User: A glycine on the surface of TsaE, a tRNA threonylcarbamoyladenosine biosynthesis protein, sits beside a phenylalanine and among several acidic residues. How does this 68-residue minibinder meet that site?

Target: MKLIGENGTYKFGKIISKNINQGVVVALIGDLGSGKTTLAKSIIKNMIDIDDVPSPTFNIVNEYNKDNITIYHFDLYRLEDEGELFGIGFDDYISNKKAIIIIEWADKFIDLLPKNYIKINFEKSLDCRYVDIVNIGEKYKDVVDKISSQVKEYNFV

Starting binder: SLAERVARALRFFADAAEFAAQNGLDVGDFYTLVELPDGGVKLKPNPPNPQILEFIERLREFRERKRQ

Computed backbone of the complex, before any changes:
């Protein structure tokens, strides 16, 4: 699908936020400046209803709580190997079936992701961004199908 | 695999303990020993986390030398 500007990315994040719930893992994959952080902020803002969502690039993980919703927002860019991922306790976060987990730069450690997750690939083009949403495993097929249908219905081109 | 993931985790924490000992650091300043439901134990990072990140960065050079 094609996203136009940050507004297109923000609308996509709103649709995602309405269709995901506890236990979902969302892997964001794409180059620097591709829109990963903008999408992550949109999802968090719409689920937690906050205006300021700081980037987790330097903290590696930020935690957001409201009511019964917990979101962990990771940016794996600064980690250099799988040992460091264990050293920050990533396995504890990923095993929390009550949390929503959003991971920027998830492809750096693809083998350590769970069997079931939603993969979102960003590809930057001259004046827009192309985004691909894929269900990995079997668990989130219906969630991804709903998101894709709603995006098509609202004409994000 | 699970076995490979467990082995990498054990190596990291063994290296962390060795590095801390060689440098007069207390691993307890960065990690807490936690008992697992099955009776096992693990080291969990203390919250939060600028100190954990700094420790990991210092440990990185040590771990690179050991791989040579």
């Amino acid at each position: 699908m094609k996203l136009i500007g940050e507004n297109g990315t923000y609308k996509f994040g709103k649709i995602i936020s309405k269709n995901i719930n506890q236990g979902v893992v969302v892997a964001l994959i794409g180059d620097l400046g591709s829109g990963k952080t903008t999408l992550a902020k949109s999802i968090i803002k719409n689920m937690i209803d906050i205006d300021d969502v700081p980037s987790p690039t330097f903290n590696i993980v930020n935690e957001y709580n409201k009511d019964n919703i917990t979101i962990y927002h990771f940016d794996l860019y600064r980690l250099e190997d799988e040992g460091e991922l264990f050293g920050i306790g990533f396995d504890d976060y990923i095993s929390n079936k009550k949390a929503i987990i959003i991971i920027e730069w998830a492809d750096k450690f693809i083998d350590l992701l769970p069997k079931n997750y939603i993969k979102i690939n960003f590809e930057k083009s001259l004046d827009c961004r192309y985004v691909d949403i894929v269900n990995i495993g079997e668990k989130y097929k219906d969630v991804v199908d709903k998101i894709s249908s709603q995006v098509k219905e609202y004409n994000f081109v | 695999s699970l076995a490979e993931r467990v082995a990498r985790a054990l190596r990291f924490f063994a290296d962390a303990a060795e590095f801390a000992a060689q440098n007069g650091l207390d691993v307890g300043d960065f990690y807490t020993l936690v008992e697992l439901p099955d009776g096992g134990v693990k080291l969990k990072p203390n919250p939060p986390n600028p100190q954990i990140l700094e420790f990991i960065e210092r440990l990185r050079e040590f771990r690179e030398r050991k791989r040579q």

Reply: That glycine is the target's Gly87, and having no side chain, it leaves its backbone open to close approach. The binder's Phe12, Phe13, Tyr31 and Ile56 gather around it, while charged side chains reach the surrounding acids. All structures and binding effects here are computed rather than measured, so they may be mistaken. Each mutant is compared with the template, meaning the best design so far.

User: What does arginine 5 to phenylalanine do?

Reply: Arg5, in the binder's first helix, rests against the target's Leu112. Predicted affinity is essentially unchanged, so the template stays. The ring keeps that contact and adds the target's Phe86, apparently for no net benefit.

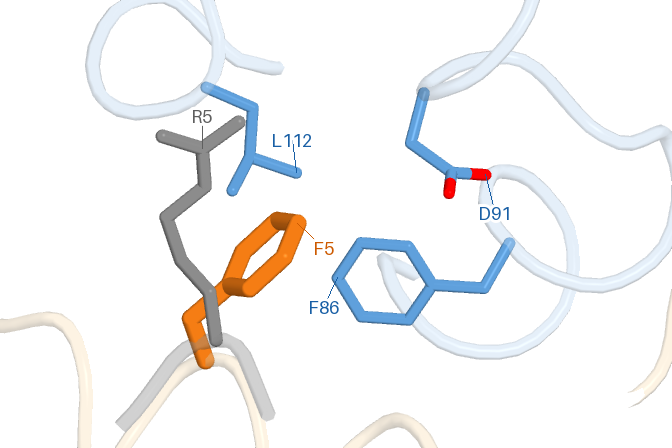
Arginine 5 to phenylalanine, with the old side chain gray, the new one orange, and target residues Phe86, Asp91 and Leu112 blue. These views use one predicted model apiece and draw its polar contacts as dashes; the text goes by what most predictions agree on, which may be fewer bonds.

User: And leucine 53 to serine?

Reply: Leu53, in the binder's second helix, touches Asn59 in a target loop. The mutation is computed to be about neutral and is not kept. Serine makes no lasting contact, and the binder sits differently, which may offset the lost packing.

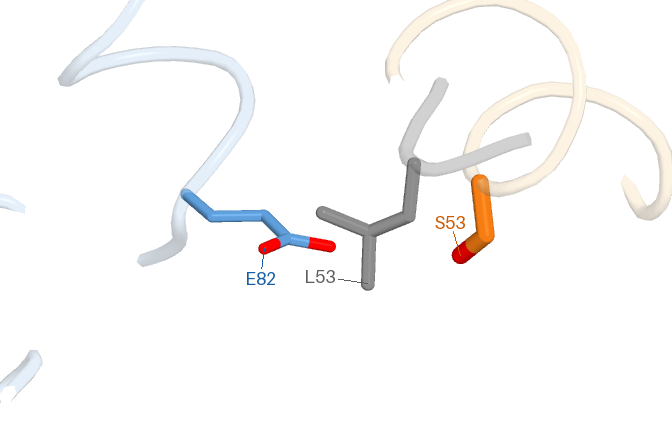
Leucine 53 to serine, with the old binder overlaid on the new pose and the target's Glu82 shown.

User: What about glutamate 4 to arginine?

Reply: Glu4, in the binder's first helix, has no stable partner on the target. Predicted affinity rises, and this mutant becomes the template. Arginine has no stable partner here either, so contacts don't explain the gain, though trading a negative charge for a positive one plausibly suits this acidic site.

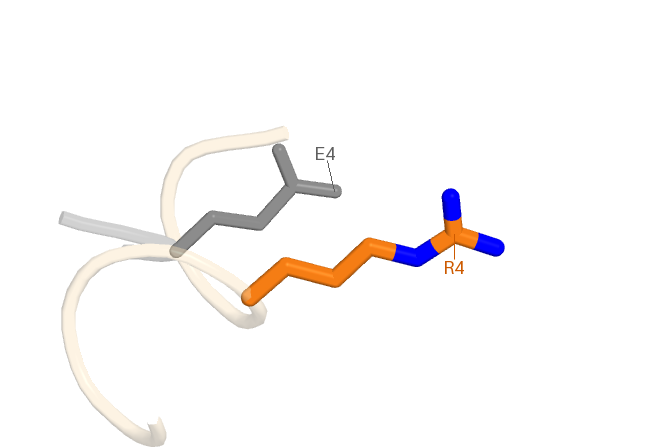
Glutamate 4 to arginine, with no target residue near enough to draw.

User: How does phenylalanine 12 to histidine fare?

Reply: Phe12 extends from the binder's first helix across the target's Gly83, Glu84 and Gly87. The mutant is a far poorer predicted binder and is dropped. It cannot be placed reliably on the target, perhaps because a smaller, more polar ring covers the two glycines poorly.

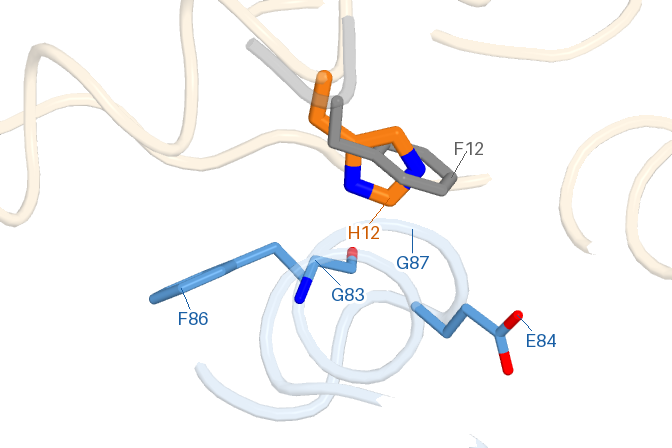
Phenylalanine 12 to histidine, overlaid on the earlier pose, with the target's Gly83, Glu84, Phe86 and Gly87.

User: What happens with arginine 8 to isoleucine?

Reply: Arg8, in the binder's first helix, lies against the target's Glu82 and forms a salt bridge with it. The mutation is computed to be strongly favorable and joins Arg4 in the template. Isoleucine touches both Glu82 and Phe86 on the target, while the binder's Phe13 loses contact with Gly87. Covering the aromatic ring with a nonpolar side chain is probably worth more than the ion pair.

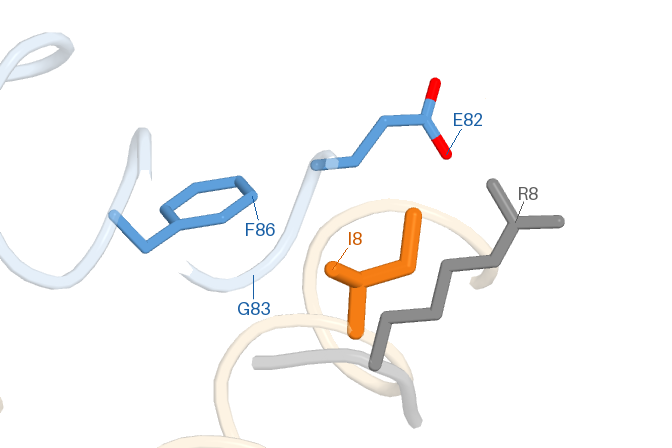
Arginine 8 to isoleucine, beside the target's Glu82, Gly83 and Phe86.

User: And leucine 53 to alanine?

Reply: In this template, Leu53 contacts the target's Asn59 and Ile60. Predicted affinity falls, so leucine stays. Alanine holds no contact, and the binder takes another pose. Lost packing may contribute, but it is an incomplete explanation, since serine is tolerated in the starting design.

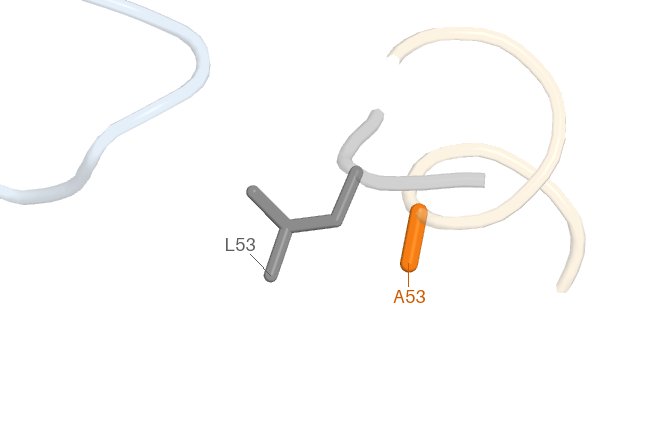
Leucine 53 to alanine, with the old binder overlaid on the new pose and no target residue within drawing range.

User: What about phenylalanine 12 to asparagine?

Reply: The binder's Phe12 still covers the target's Gly83, Glu84 and Gly87. Predicted affinity falls sharply, and the template is unchanged. No dependable binding arrangement emerges, likely because a short amide cannot replace a broad nonpolar face.

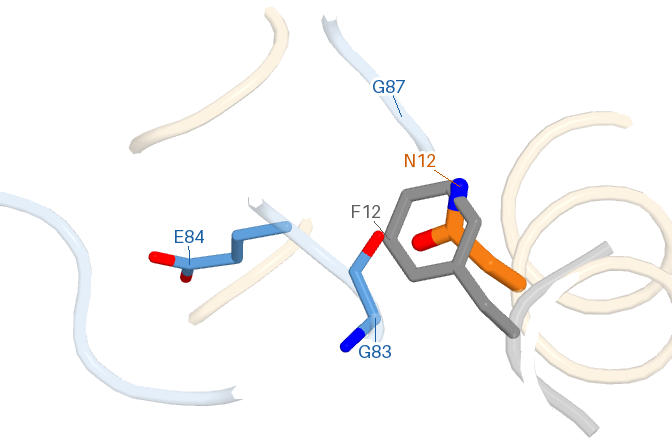
Phenylalanine 12 to asparagine, with the target's Gly83, Glu84 and Gly87.

User: What does lysine 42 to threonine do?

Reply: Lys42, on the binder's second strand, forms salt bridges with the target's Asp91 and Asp92. The mutation is computed to be highly unfavorable and is left out. The binder docks differently, with threonine only grazing the target's Gly87 and Ile88. The aspartates seem to call for lysine's reach and charge.

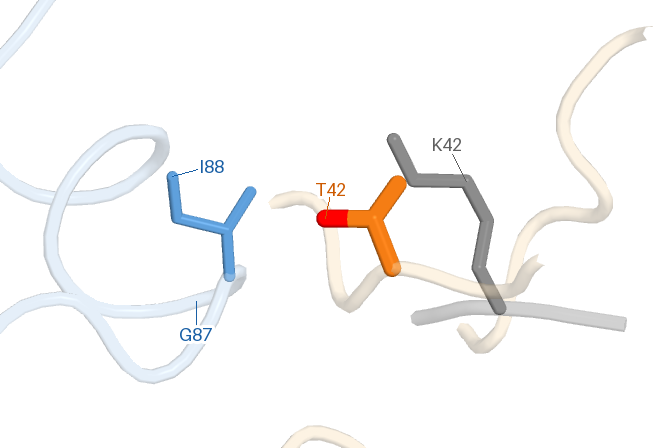
Lysine 42 to threonine, with the old binder overlaid on the new pose, near the target's Gly87 and Ile88.

User: How about alanine 9 to isoleucine?

Reply: Ala9, in the binder's first helix, touches the target's Phe86. This mutant is a better predicted binder, so the template now carries Arg4, Ile8 and Ile9. Isoleucine meets the same ring and probably covers it more fully.

Other contacts change too and may contribute. The binder's Arg5 leaves the target's Leu112 and pairs with Asp91, which the binder's Lys42 now touches without a salt bridge. The binder's Asn49 gains a hydrogen bond to the backbone of the target's Asn59, and the binder's Phe13 comes away from Phe86.

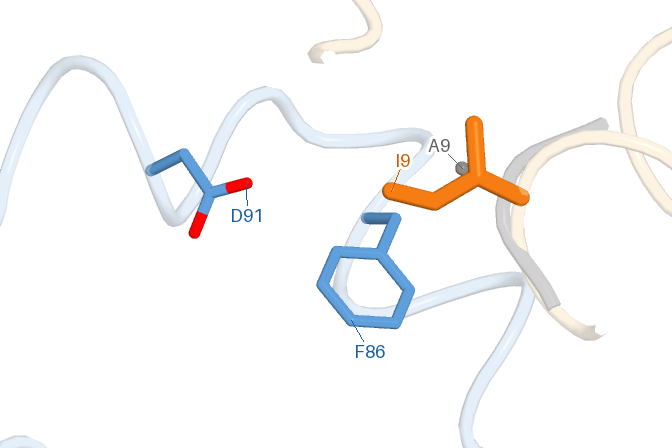
Alanine 9 to isoleucine, with the target's Phe86 and Asp91.

User: And isoleucine 56 to histidine?

Reply: Ile56, in the binder's second helix, fits against the target's Glu84, Gly87 and Ile88. Predicted affinity falls steeply, so isoleucine remains. The mutant's placement is uncertain, suggesting that a flat, polar ring fits badly where a branched hydrocarbon sits.

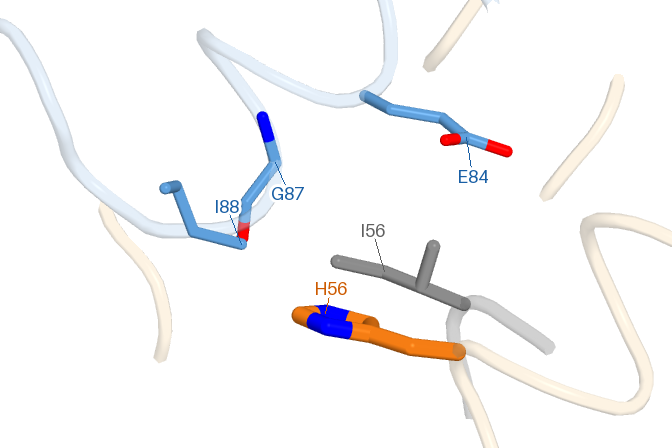
Isoleucine 56 to histidine, with the target's Glu84, Gly87 and Ile88.

User: What comes of leucine 53 to arginine?

Reply: The binder's Leu53 lies along the target's Asn59 and Ile60. The result is a much poorer predicted binder, which is set aside. Arginine forms a salt bridge with the target's Glu82 in a different pose, which presumably costs more than the ion pair returns.

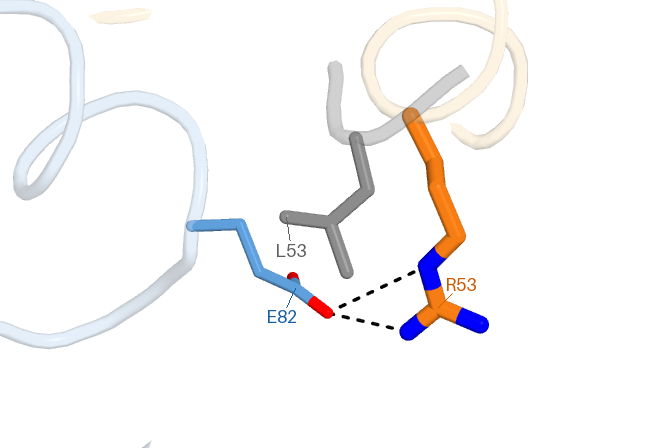
Leucine 53 to arginine, with the old binder overlaid on the new pose, beside the target's Glu82.

User: And phenylalanine 12 to serine?

Reply: This removes the binder's ring from the target's Gly83, Glu84 and Gly87. It is computed to be very unfavorable, and Phe12 stays. As with histidine and asparagine, no trustworthy pose appears, which points to a need for a large nonpolar surface here.

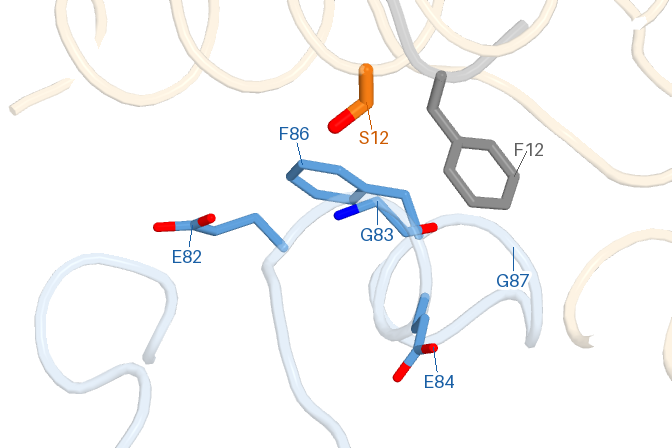
Phenylalanine 12 to serine, with the target's Glu82, Gly83, Glu84, Phe86 and Gly87.

User: What about tyrosine 31 to asparagine?

Reply: Tyr31, on the binder's first strand, leans on the target's Gly87 and hydrogen-bonds to its backbone. Predicted affinity falls a long way, so the template keeps tyrosine. The complex is left without a well-defined arrangement. Asparagine can form hydrogen bonds, but is probably too short to supply this one or the ring's packing.

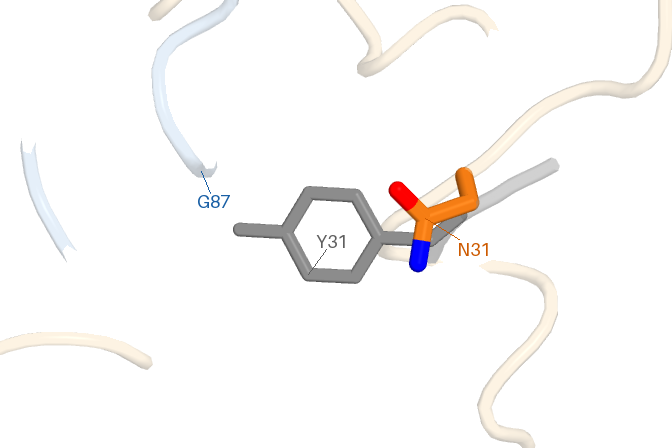
Tyrosine 31 to asparagine, beside the target's Gly87.

User: How does glutamate 57 to lysine turn out?

Reply: Glu57, in the binder's second helix, only brushes the target's Arg78 in this template. The mutation is computed to be strongly unfavorable and is not adopted. Lysine hydrogen-bonds to the backbone of the target's Phe58. Meanwhile, the binder's Arg5 trades the target's Phe86 and Asp91 for Glu82 and Asp111, and the binder's Ile8 loses Glu82. Repulsion from Arg78 may unsettle the interface, so even on an acidic site, the location of a positive charge seems to matter.

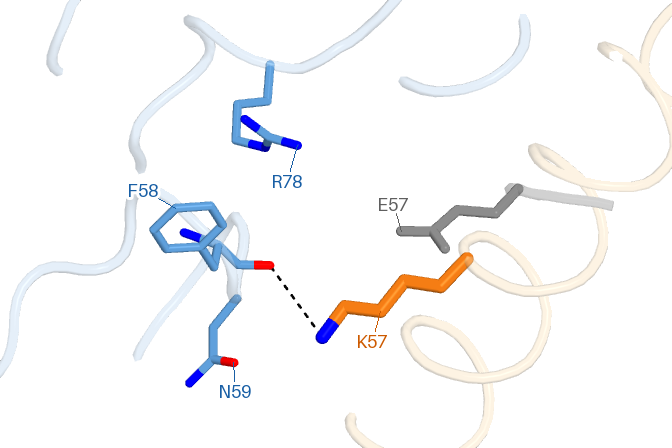
Glutamate 57 to lysine, with the target's Phe58, Asn59 and Arg78.

User: And lysine 42 to alanine?

Reply: The binder's Lys42 now rests on the target's Asp91 and pairs with Asp92. This mutant is a far poorer predicted binder, so lysine is retained. Alanine has no lasting contact and the pose shifts, consistent with the need for length and charge that threonine suggests.

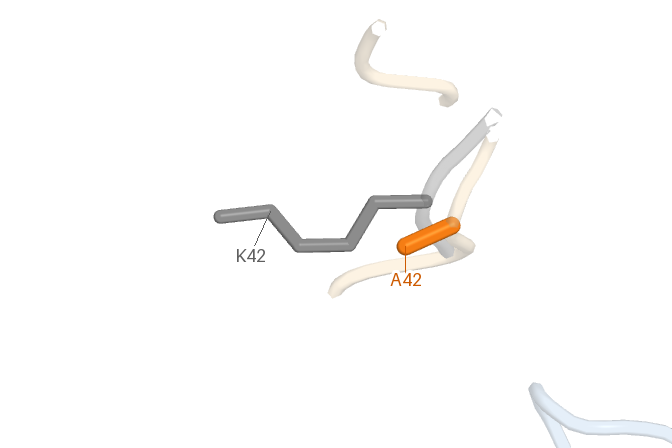
Lysine 42 to alanine, with the old binder overlaid on the new pose and no target residue close enough to show.

User: What does leucine 53 to histidine do?

Reply: The binder's Leu53 again starts against the target's Asn59 and Ile60. Predicted affinity falls, and the template stands. Histidine touches and hydrogen-bonds to the target's Glu82 in another pose. Every replacement here, even the tolerated serine, repositions the binder, so leucine may help set its orientation.

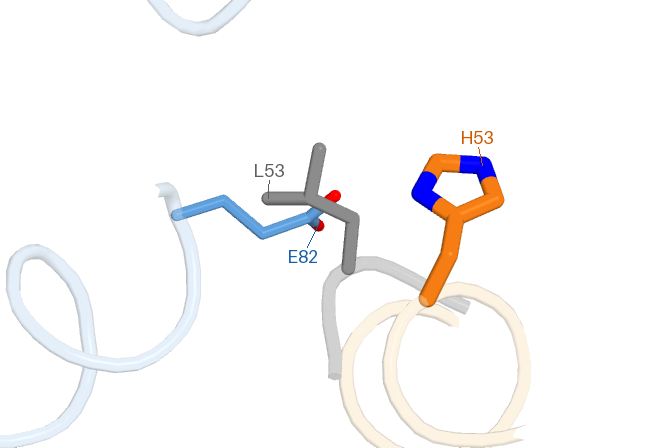
Leucine 53 to histidine, with the old binder overlaid on the new pose, near the target's Glu82.

User: What about leucine 43 to proline?

Reply: Leu43, on the binder's second strand, makes only glancing contact with the target's Phe86, Gly87 and Gly89. The mutation is computed to be highly unfavorable and is discarded. Proline has no steady partner. The binder's Lys42 returns to a salt bridge with the target's Asp91, but its Arg5 loses that partner and its Asn49 loses the hydrogen bond to the target's Asn59. Proline restricts the backbone and lacks an amide hydrogen, so it may distort the strand.

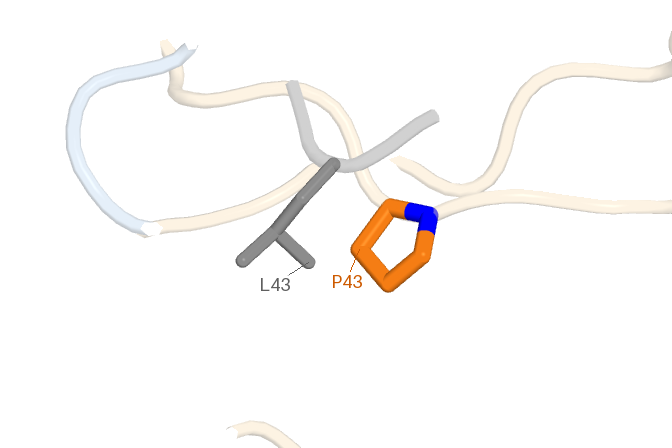
Leucine 43 to proline, with the old binder overlaid on the new pose and no target residue near enough to draw.

User: Which design is best overall?

Reply: It combines glutamate 4 to arginine, arginine 8 to isoleucine and alanine 9 to isoleucine. It is a far better predicted binder than the start, with a confidently modelled interface in which its Arg4 forms a salt bridge with the target's Glu82.

Final binder: SLARRVAIILRFFADAAEFAAQNGLDVGDFYTLVELPDGGVKLKPNPPNPQILEFIERLREFRERKRQ

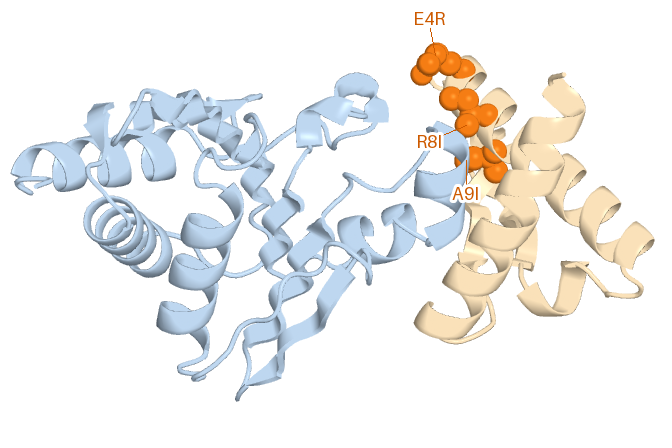
The whole final complex, with the target pale blue, the binder pale orange, and side chains that differ from the start as orange spheres.

User: What does this target want from a binder?

Reply: The predictions favor nonpolar cover over the target's Gly83, Phe86 and Gly87. On the binder, that means branched hydrophobic side chains at positions 8, 9 and 56, phenylalanine at 12, and a tyrosine at 31 that reaches the target's backbone. Leucine at 53 appears to support this pose.

Around that center, they favor long, positive side chains facing the target's acids, notably the binder's Lys42 and Arg4. Its Arg5, Arg60 and Arg63 also form salt bridges, though no mutant isolates their value. The predictions argue against polar replacements at binder positions 12, 31 and 56, short neutral ones at 42, proline at 43, arginine at 53 and lysine at 57. A new salt bridge or hydrogen bond seems to count for little when it comes with a disturbed interface.